# An antibody Fv against a PTS EIIB type-3 domain

Our target was a PTS EIIB type-3 domain-containing protein from Bacillota: MKILLACNLGMSTSLLVEKIKEEAKKKNIDAEVDAVPFDKVALSVNQTDILLLGPQVRYLVNKFKDQFGDKIPVIEAMNMSDYALLKADNILRDAMDLYNKKK

We began with this Fv, numbered sequentially along its heavy (H:) and light (L:) chains: VH: QVQLQQSGPELVRPGASVKISCKASGYTFTEHEMNWVKQRPGQGLEWIGWIFPEYGVTKYNEKFKGKATLTVDKSSSTAFMQLSSLTSEDSAVYFCATTTSEGITYWGQGTTVTVSS VL: DIVMTQAAFSNPVTLGTSASISCRSSKSLLGYKGNLYLYWYLQRPGQSPQLLIYRASNRFSGVPDRFSGSGSGTDFALRISRVEAEDVGVYYCGQDYGFTYTFGTGTKLELK

The two are predicted to dock like this:
């Protein structure tokens, strides 16, 4: 499966991507995890299962759902506290819960 | 009542820079994108970009990358646009305008920039 | 980029009659949840643009009910019943489907 983070990129985002990869491996989830600037999501929309928005762009969540909801099963903003504290286990759990409910 | 009060007209020389301002009142400045729009004499509207003041997130029209720089001062509820390396093609009226749930909604009065060669 | 196409002039109209202004987008402005990301603006001579219609068919607060918008994913129209002298100006369609904005080139409404 493919998990894509859309945010205003920085060092925290890169570290969060690596922590999510580690958490997925620990839970035996075969996941490709990557991050893009929020305005480049269209270049990666194909084969994306889960799109997570960083807190700086959470106000755009409904536009993302309206644009990409036919191609990306799960589109949600990350919890602000979980993002700031790099709680990759919480982020992955919440994303997987939504993904499993979709089907 | 939402008001966007723009700075006064600018007469500038080619190659210089200019910074124009847009002071907002009557709404929560940090919760709405501030757009900038160019209109040359007798021409249509051309979107330059927006800034989201709470976090300083920006999006630019590719034509204006390197030409325009958008910033804000949250404490004064004021948005700014700097235009660099001015040419006669930059002579225009420039509007600031806010985005709401209803799209680009409230417009400033415009600032005329005249680049004199 | 999404290109917005308008004719430069409407047919001149007589006061009190109806006018129609067309706009076409190069790409569908219809979102997955059914929103149409199309807007109409009026710029009267010497004034800033003002919002008339948002999301293709909704009148902005204070806009008279003689203004109405309609359209599908790529073809849109602004209709003005009982045209008044104050309706003279340039009408722009605009779109914000993505994270950028584009405006049509404008249609000038003229009186006979």
């Amino acid at each position: 499966m493919k998990i894509l983070l859309a945010c205003n990129l920085g060092m925290s985002t890169s570290l969060l991507v690596e922590k999510i990869k580690e958490e997925a491996k620990k839970k035996n989830i075969d996941a490709e995890v990557d991050a893009v600037p929020f305005d480049k999501v269209a270049l990666s929309v194909n084969q994306t299962d889960i799109l997570l928005l960083g807190p700086q762009v959470r106000y755009l969540v409904n536009k993302f759902k309206d644009q990409f909801g036919d191609k990306i099963p799960v589109i949600e903003a990350m919890n602000m506290s979980d993002y700031a504290l790099l709680k990759a286990d919480n982020i992955l759990r919440d994303a997987m819960d939504l993904y499993n409910k979709k089907k | 009542q939402v008001q966007l009060q723009q700075s006064g007209p600018e007469l500038v020389r080619p190659g210089a820079s200019v910074k124009i301002s847009c002071k907002a009142s009557g709404y929560t400045f940090t919760e709405h994108e501030m757009n900038w729009v160019k209109q040359r004499p007798g021409q249509g509207l051309e979107w330059i970009g927006w800034i989201f003041p709470e976090y300083g997130v920006t999006k630019y029209n590719e034509k204006f990358k390197g030409k325009a720089t958008l910033t804000v001062d949250k404490s004064s509820s004021t948005a700014f646009m700097q235009l660099s390396s001015l040419t006669s093609e930059d002579s225009a009226v420039y509007f600031c305008a806010t985005t709401t749930s209803e799209g680009i909604t409230y417009w400033g009065q415009g600032t005329t920039v005249t680049v004199s060669s | 980029d999404i290109v917005m196409t308008q004719a430069a002039f409407s047919n001149p109209v007589t006061l009190g009659t109806s006018a129609s202004i067309s706009c076409r987008s190069s790409k569908s402005l219809l979102g997955y949840k059914g929103n149409l990301y199309l807007y109409w603006y009026l710029q009267r001579p010497g004034q800033s643009p003002q919002l008339l219609i948002y999301r293709a068919s909704n009148r902005f607060s204070g806009v008279p009910d003689r203004f109405s918008g309609s359209g599908s994913g790529t073809d849109f129209a602004l209709r003005i019943s009982r045209v008044e002298a104050e309706d003279v100006g340039v009408y722009y369609c605009g779109q914000d489907y993505g994270f950028t904005y584009t405006f049509g080139t404008g249609t000038k409404l003229e009186l006979k």

Every structure, and the effect of every mutation, came from computational prediction rather than measurement.

## The light chain beside target K63, D66 and Q67

The first candidate, L:Y37F, seemed to diminish predicted affinity sharply. This CDR-L1 tyrosine had rested against target K63 and D66 and formed a hydrogen bond with D66. Phenylalanine kept the ring but lacked the hydroxyl, and the model could no longer place the antibody reliably. That suggested the aspartate needed a hydrogen-bond donor here.

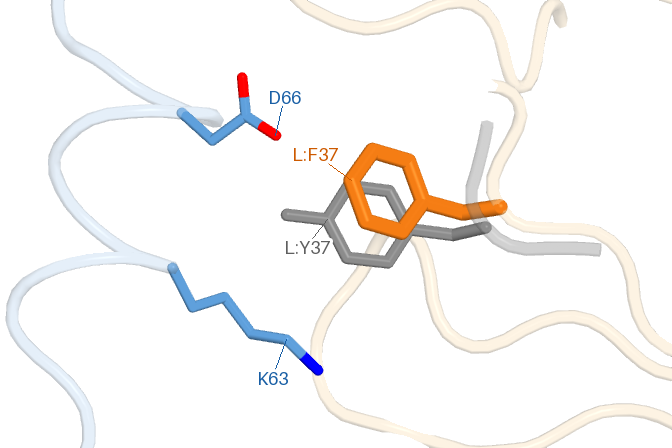
L:Y37F laid onto the earlier design's pose, with the old side chain in gray, the new one in orange, and target K63 and D66 in blue. Dashes in these pictures mark polar contacts in a single prediction; some don't hold up in repeat predictions, and the text doesn't count them.

Our model estimated that L:Y97E, in CDR-L3, greatly diminished binding. The tyrosine had lain against target Q67 while its backbone hydrogen-bonded to the same residue. Glutamate offered the same backbone, yet no trustworthy complex emerged. Perhaps the ring had helped hold the loop where that bond could form.

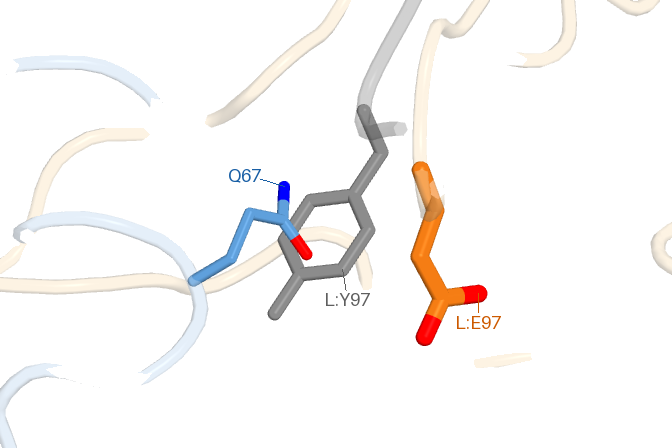
L:Y97E beside target Q67.

## The heavy chain around target F38 and Y59

Now, when it came to H:T58I, predicted binding to the target got better. This CDR-H2 threonine had only grazed target F38, and isoleucine made no consistent contact with the target, so the contacts did not explain the gain. An effect on the loop's shape was one possibility. This candidate became our working design, the one on which the next mutations were made.

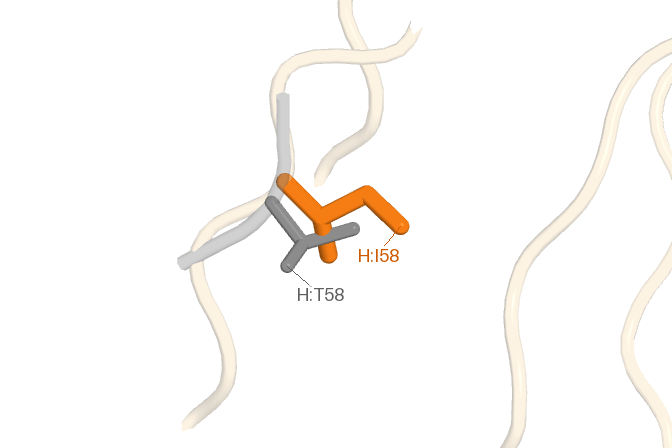
H:T58I, with no target residue near enough to be drawn.

H:E33V, in CDR-H1, seemed to cost a great deal of predicted affinity. The glutamate had both touched target Y59 and hydrogen-bonded to it, whereas valine left the binding arrangement uncertain. A short, nonpolar side chain could not accept a hydrogen bond from the tyrosine's hydroxyl, which probably accounted for the loss. We kept the glutamate.

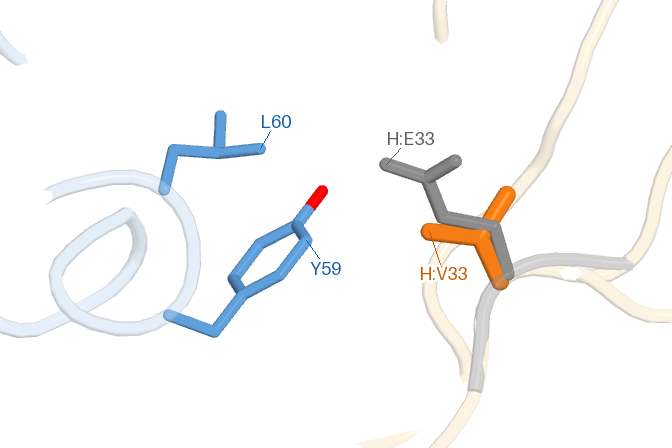
H:E33V laid onto the earlier design's pose, near target Y59 and L60.

Our model estimated that H:F52L, back in CDR-H2, severely weakened binding. Leucine still touched target Y59, as phenylalanine had, but its surroundings changed. H:E33 lost both its hydrogen bond and its packing with Y59, and the backbone of L:Y97 let go of target Q67. New contacts, including a salt bridge from H:E54 to target R58, apparently could not compensate.

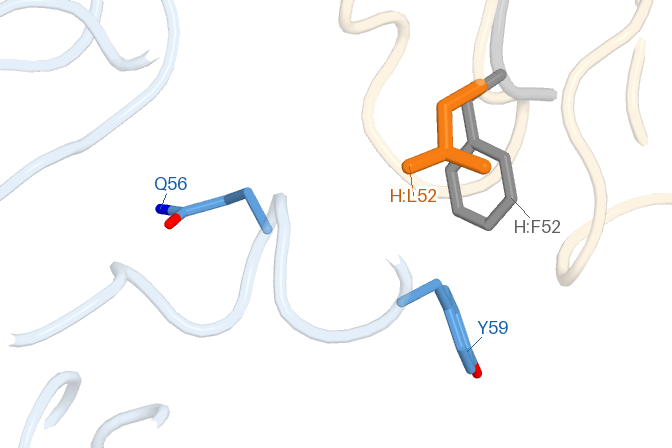
H:F52L with target Q56 and Y59.

When it came to H:F52Y, modelled binding stayed about where it was. Tyrosine leaned on target Y59 much as phenylalanine had, and its added hydroxyl found no hydrogen-bond partner on the target. Elsewhere, L:Y37 picked up contact with target K63, without evident benefit. The working design kept phenylalanine.

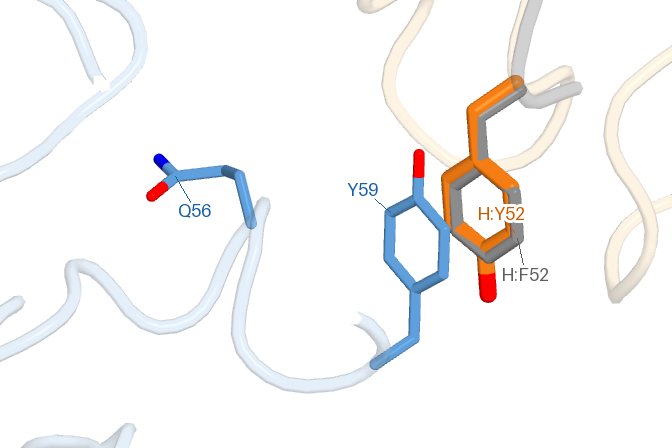
H:F52Y with target Q56 and Y59.

## CDR-L1 along target D66 to D70

L:Y32L seemed to leave predicted affinity essentially intact. The tyrosine had hydrogen-bonded to target D66 through its backbone and nestled against D66, G69 and D70. Leucine preserved all of that, although nearby L:N35 lost its hydrogen bond to D66. The aromatic ring therefore looked dispensable, but leucine was not carried forward.

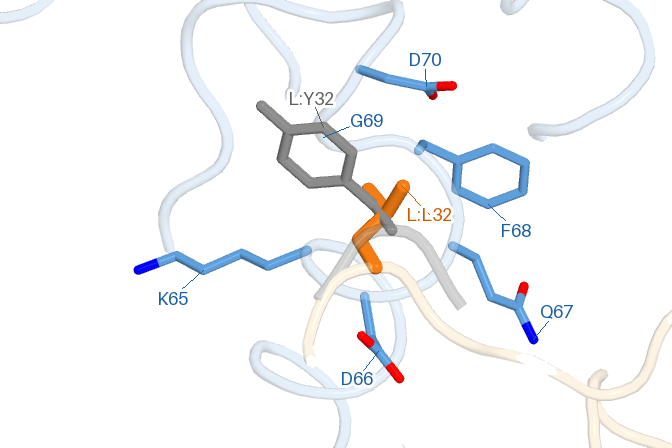
L:Y32L beside the target stretch from K65 to D70.

Our model estimated that L:Y32V boosted binding. Valine kept the backbone hydrogen bonds and the contacts with target D66 and D70, while no longer reaching G69. Unlike leucine, it also spared the hydrogen bond from L:N35. A compact, beta-branched side chain may have suited a position that bonded through its main chain. L:Y32V joined H:T58I in the working design.

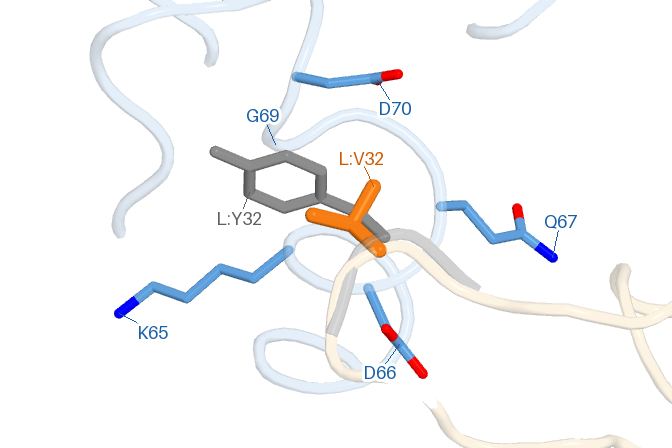
L:Y32V with target K65, D66, Q67, G69 and D70.

## CDR-H2 and CDR-L3 facing target F38, Y59 and Q67

Now, with H:V57H, predicted binding got much worse. This CDR-H2 valine had sat against target N8 and F38. Histidine kept N8 but traded F38 for P37, and contacts shifted across the interface: H:F52 met target F38, while H:E33, H:K59 and L:Y97 lost their packing against target Y59, D39 and Q67, respectively. The larger, more polar ring probably fitted poorly and nudged the antibody out of position.

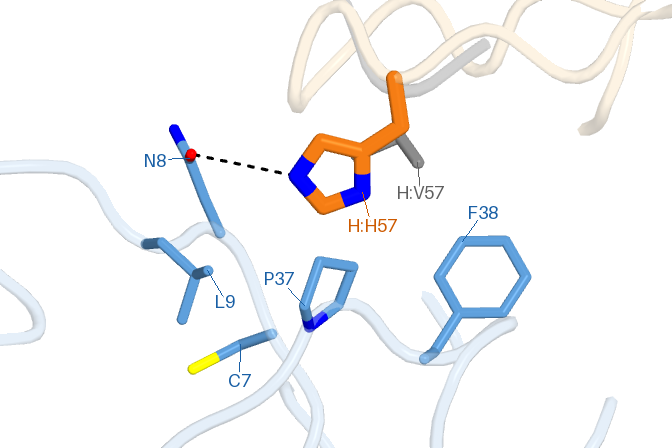
H:V57H with the old binder laid onto the new pose, near target N8, P37 and F38.

L:G98Y, in CDR-L3, seemed to diminish computed affinity. The glycine's backbone hydrogen bond to target K63 survived, and the new ring even added contact with target Q67. Those contacts did not account for the decline, though the loop may have relied on glycine's small size or conformational freedom. Glycine stayed.

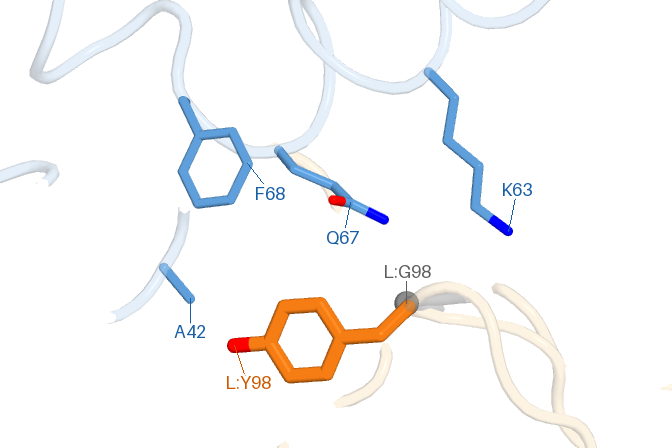
L:G98Y with target A42, K63, Q67 and F68.

Our model estimated that H:F52W drastically reduced binding. Phenylalanine had rested on target Y59, but with tryptophan there was no dependable complex to inspect. The broad, rigid indole may have been too much for the space. Being aromatic was evidently not enough at this position.

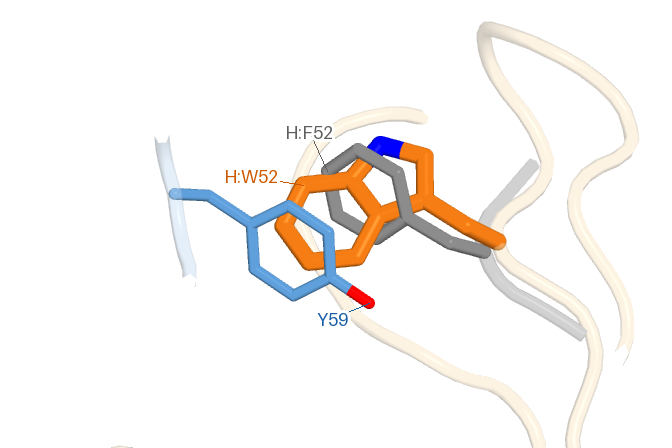
H:F52W laid onto the earlier design's pose, beside target Y59.

When it came to L:Y97Q, expected binding fell steeply. The tyrosine had supplied packing and a backbone hydrogen bond at target Q67, and glutamine, like glutamate earlier, left the model unsure how the proteins met. Because glutamine was neutral, negative charge alone could not explain both results. The missing ring was the likelier common cause.

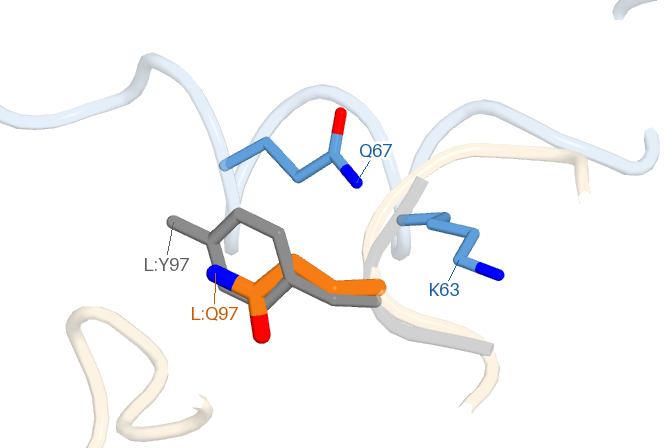
L:Y97Q laid onto the earlier design's pose, near target K63 and Q67.

H:F52K seemed to enhance predicted affinity. Lysine took over phenylalanine's contact with target Y59 and formed no salt bridge to the target, while L:N35 gained packing against target D66. Its slender, flexible chain might have fitted where branched leucine and bulky tryptophan had not, and its charge might have favored the face of the Y59 ring more than phenylalanine or tyrosine had. The contacts alone did not settle this. We carried H:F52K into the working design.

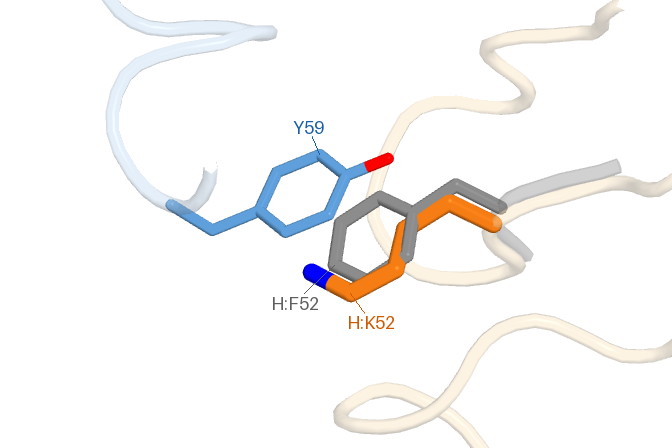
H:F52K beside target Y59.

## The target loops at D70 and Q56

Our model estimated that L:V32R diminished binding. Arginine retained valine's backbone hydrogen bonds, reached target G69 and formed a salt bridge with target D70. Meanwhile, L:K33 and L:N35 lost their packing against target D66, and L:N35 lost its hydrogen bond too. The new charge pair apparently came at the expense of the loop's fit around D66, and valine stayed.

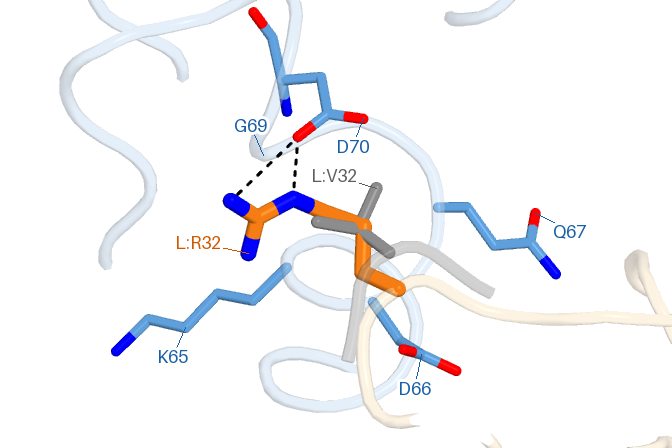
L:V32R with target K65, D66, Q67, G69 and D70.

Now, when it came to H:Y55K, in CDR-H2, modelled binding got far worse. Lysine still touched target Q56, as tyrosine had, and the only contact lost was the distant packing of L:N35 against target D66. So modest a change hardly explained so large a drop. Possibly a flat ring gave the glutamine's amide a better surface than a mobile, charged chain did.

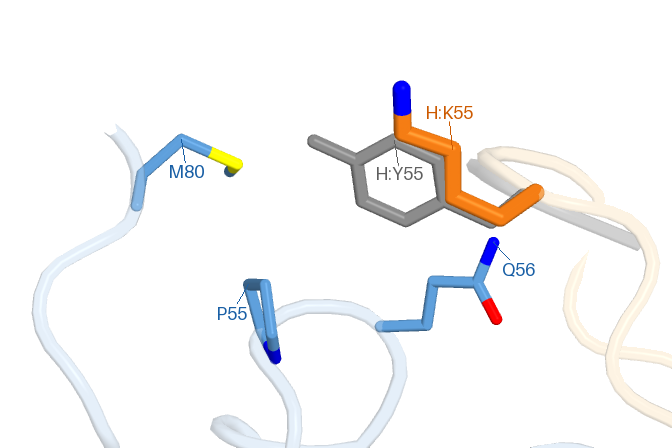
H:Y55K with target P55, Q56 and M80.

H:Y55N seemed to lower predicted affinity, though less severely than lysine had. Asparagine stayed against target Q56 and added a hydrogen bond to its backbone, while L:N35 again lost its packing with target D66. The new bond may have partly offset the missing ring, but the working design kept tyrosine.

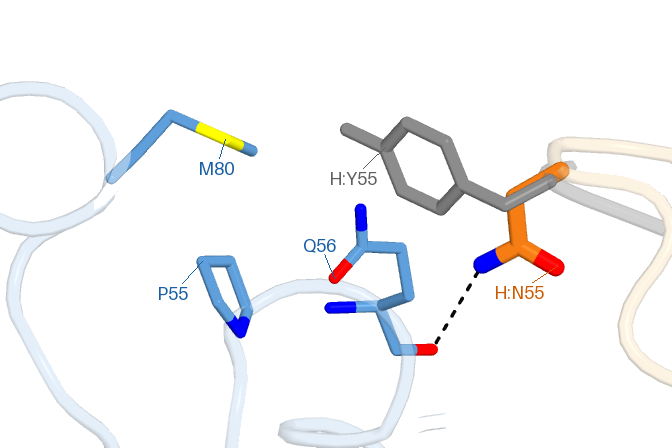
H:Y55N with target P55, Q56 and M80.

## The whole interface

The best design overall combined H:T58I, L:Y32V and H:F52K. It was predicted to bind far better than the starting Fv, and its interface was modelled with confidence.

Its sequence was: VH: QVQLQQSGPELVRPGASVKISCKASGYTFTEHEMNWVKQRPGQGLEWIGWIKPEYGVIKYNEKFKGKATLTVDKSSSTAFMQLSSLTSEDSAVYFCATTTSEGITYWGQGTTVTVSS VL: DIVMTQAAFSNPVTLGTSASISCRSSKSLLGVKGNLYLYWYLQRPGQSPQLLIYRASNRFSGVPDRFSGSGSGTDFALRISRVEAEDVGVYYCGQDYGFTYTFGTGTKLELK

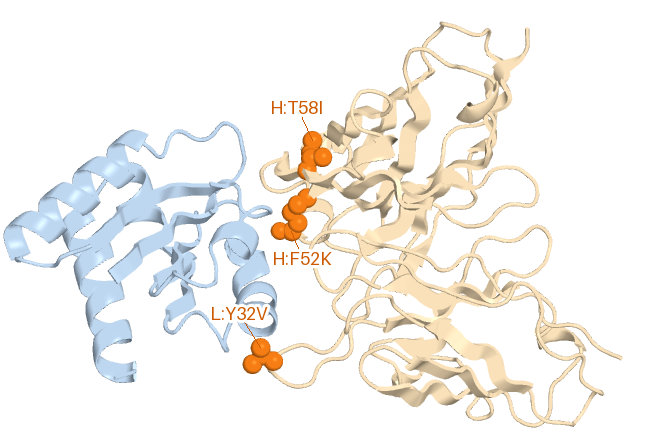
The whole final complex, with the target in pale blue, the binder in pale orange, and the side chains from H:F52K, H:T58I and L:Y32V as orange spheres.

So what did this target want from a binder? Along target K63, D66 and Q67, the predictions favored light-chain loops that offered backbone hydrogen bonds, supported by particular side chains. These were a tyrosine with its hydroxyl at L:37, a tyrosine ring at L:97, glycine at L:98 and a compact valine at L:32, with L:N35 still bonded to D66.

Around target Y59, they favored a hydrogen-bond acceptor, glutamate, at H:33 and lysine at H:52, where phenylalanine and tyrosine were also tolerated. They preferred tyrosine at H:55 against target Q56, a small hydrophobic residue at H:57 against target N8 and F38, and isoleucine at H:58, just outside the interface. H:W50 and L:F99 covered the hydrophobic surface around target F38, and H:K59 formed a salt bridge with target D39, but no candidate tested those positions.

The predictions argued against removing the side-chain hydrogen bonds to target Y59 and D66, against giving up the rings at H:55 and L:97, and against leucine or tryptophan at H:52. They also disfavored the bulkier replacements tried at H:57 and L:98, and arginine at L:32. An added hydrogen bond or salt bridge was no guarantee of better predicted binding, and the favored mutations were ones that left the surrounding hydrogen bonds in place.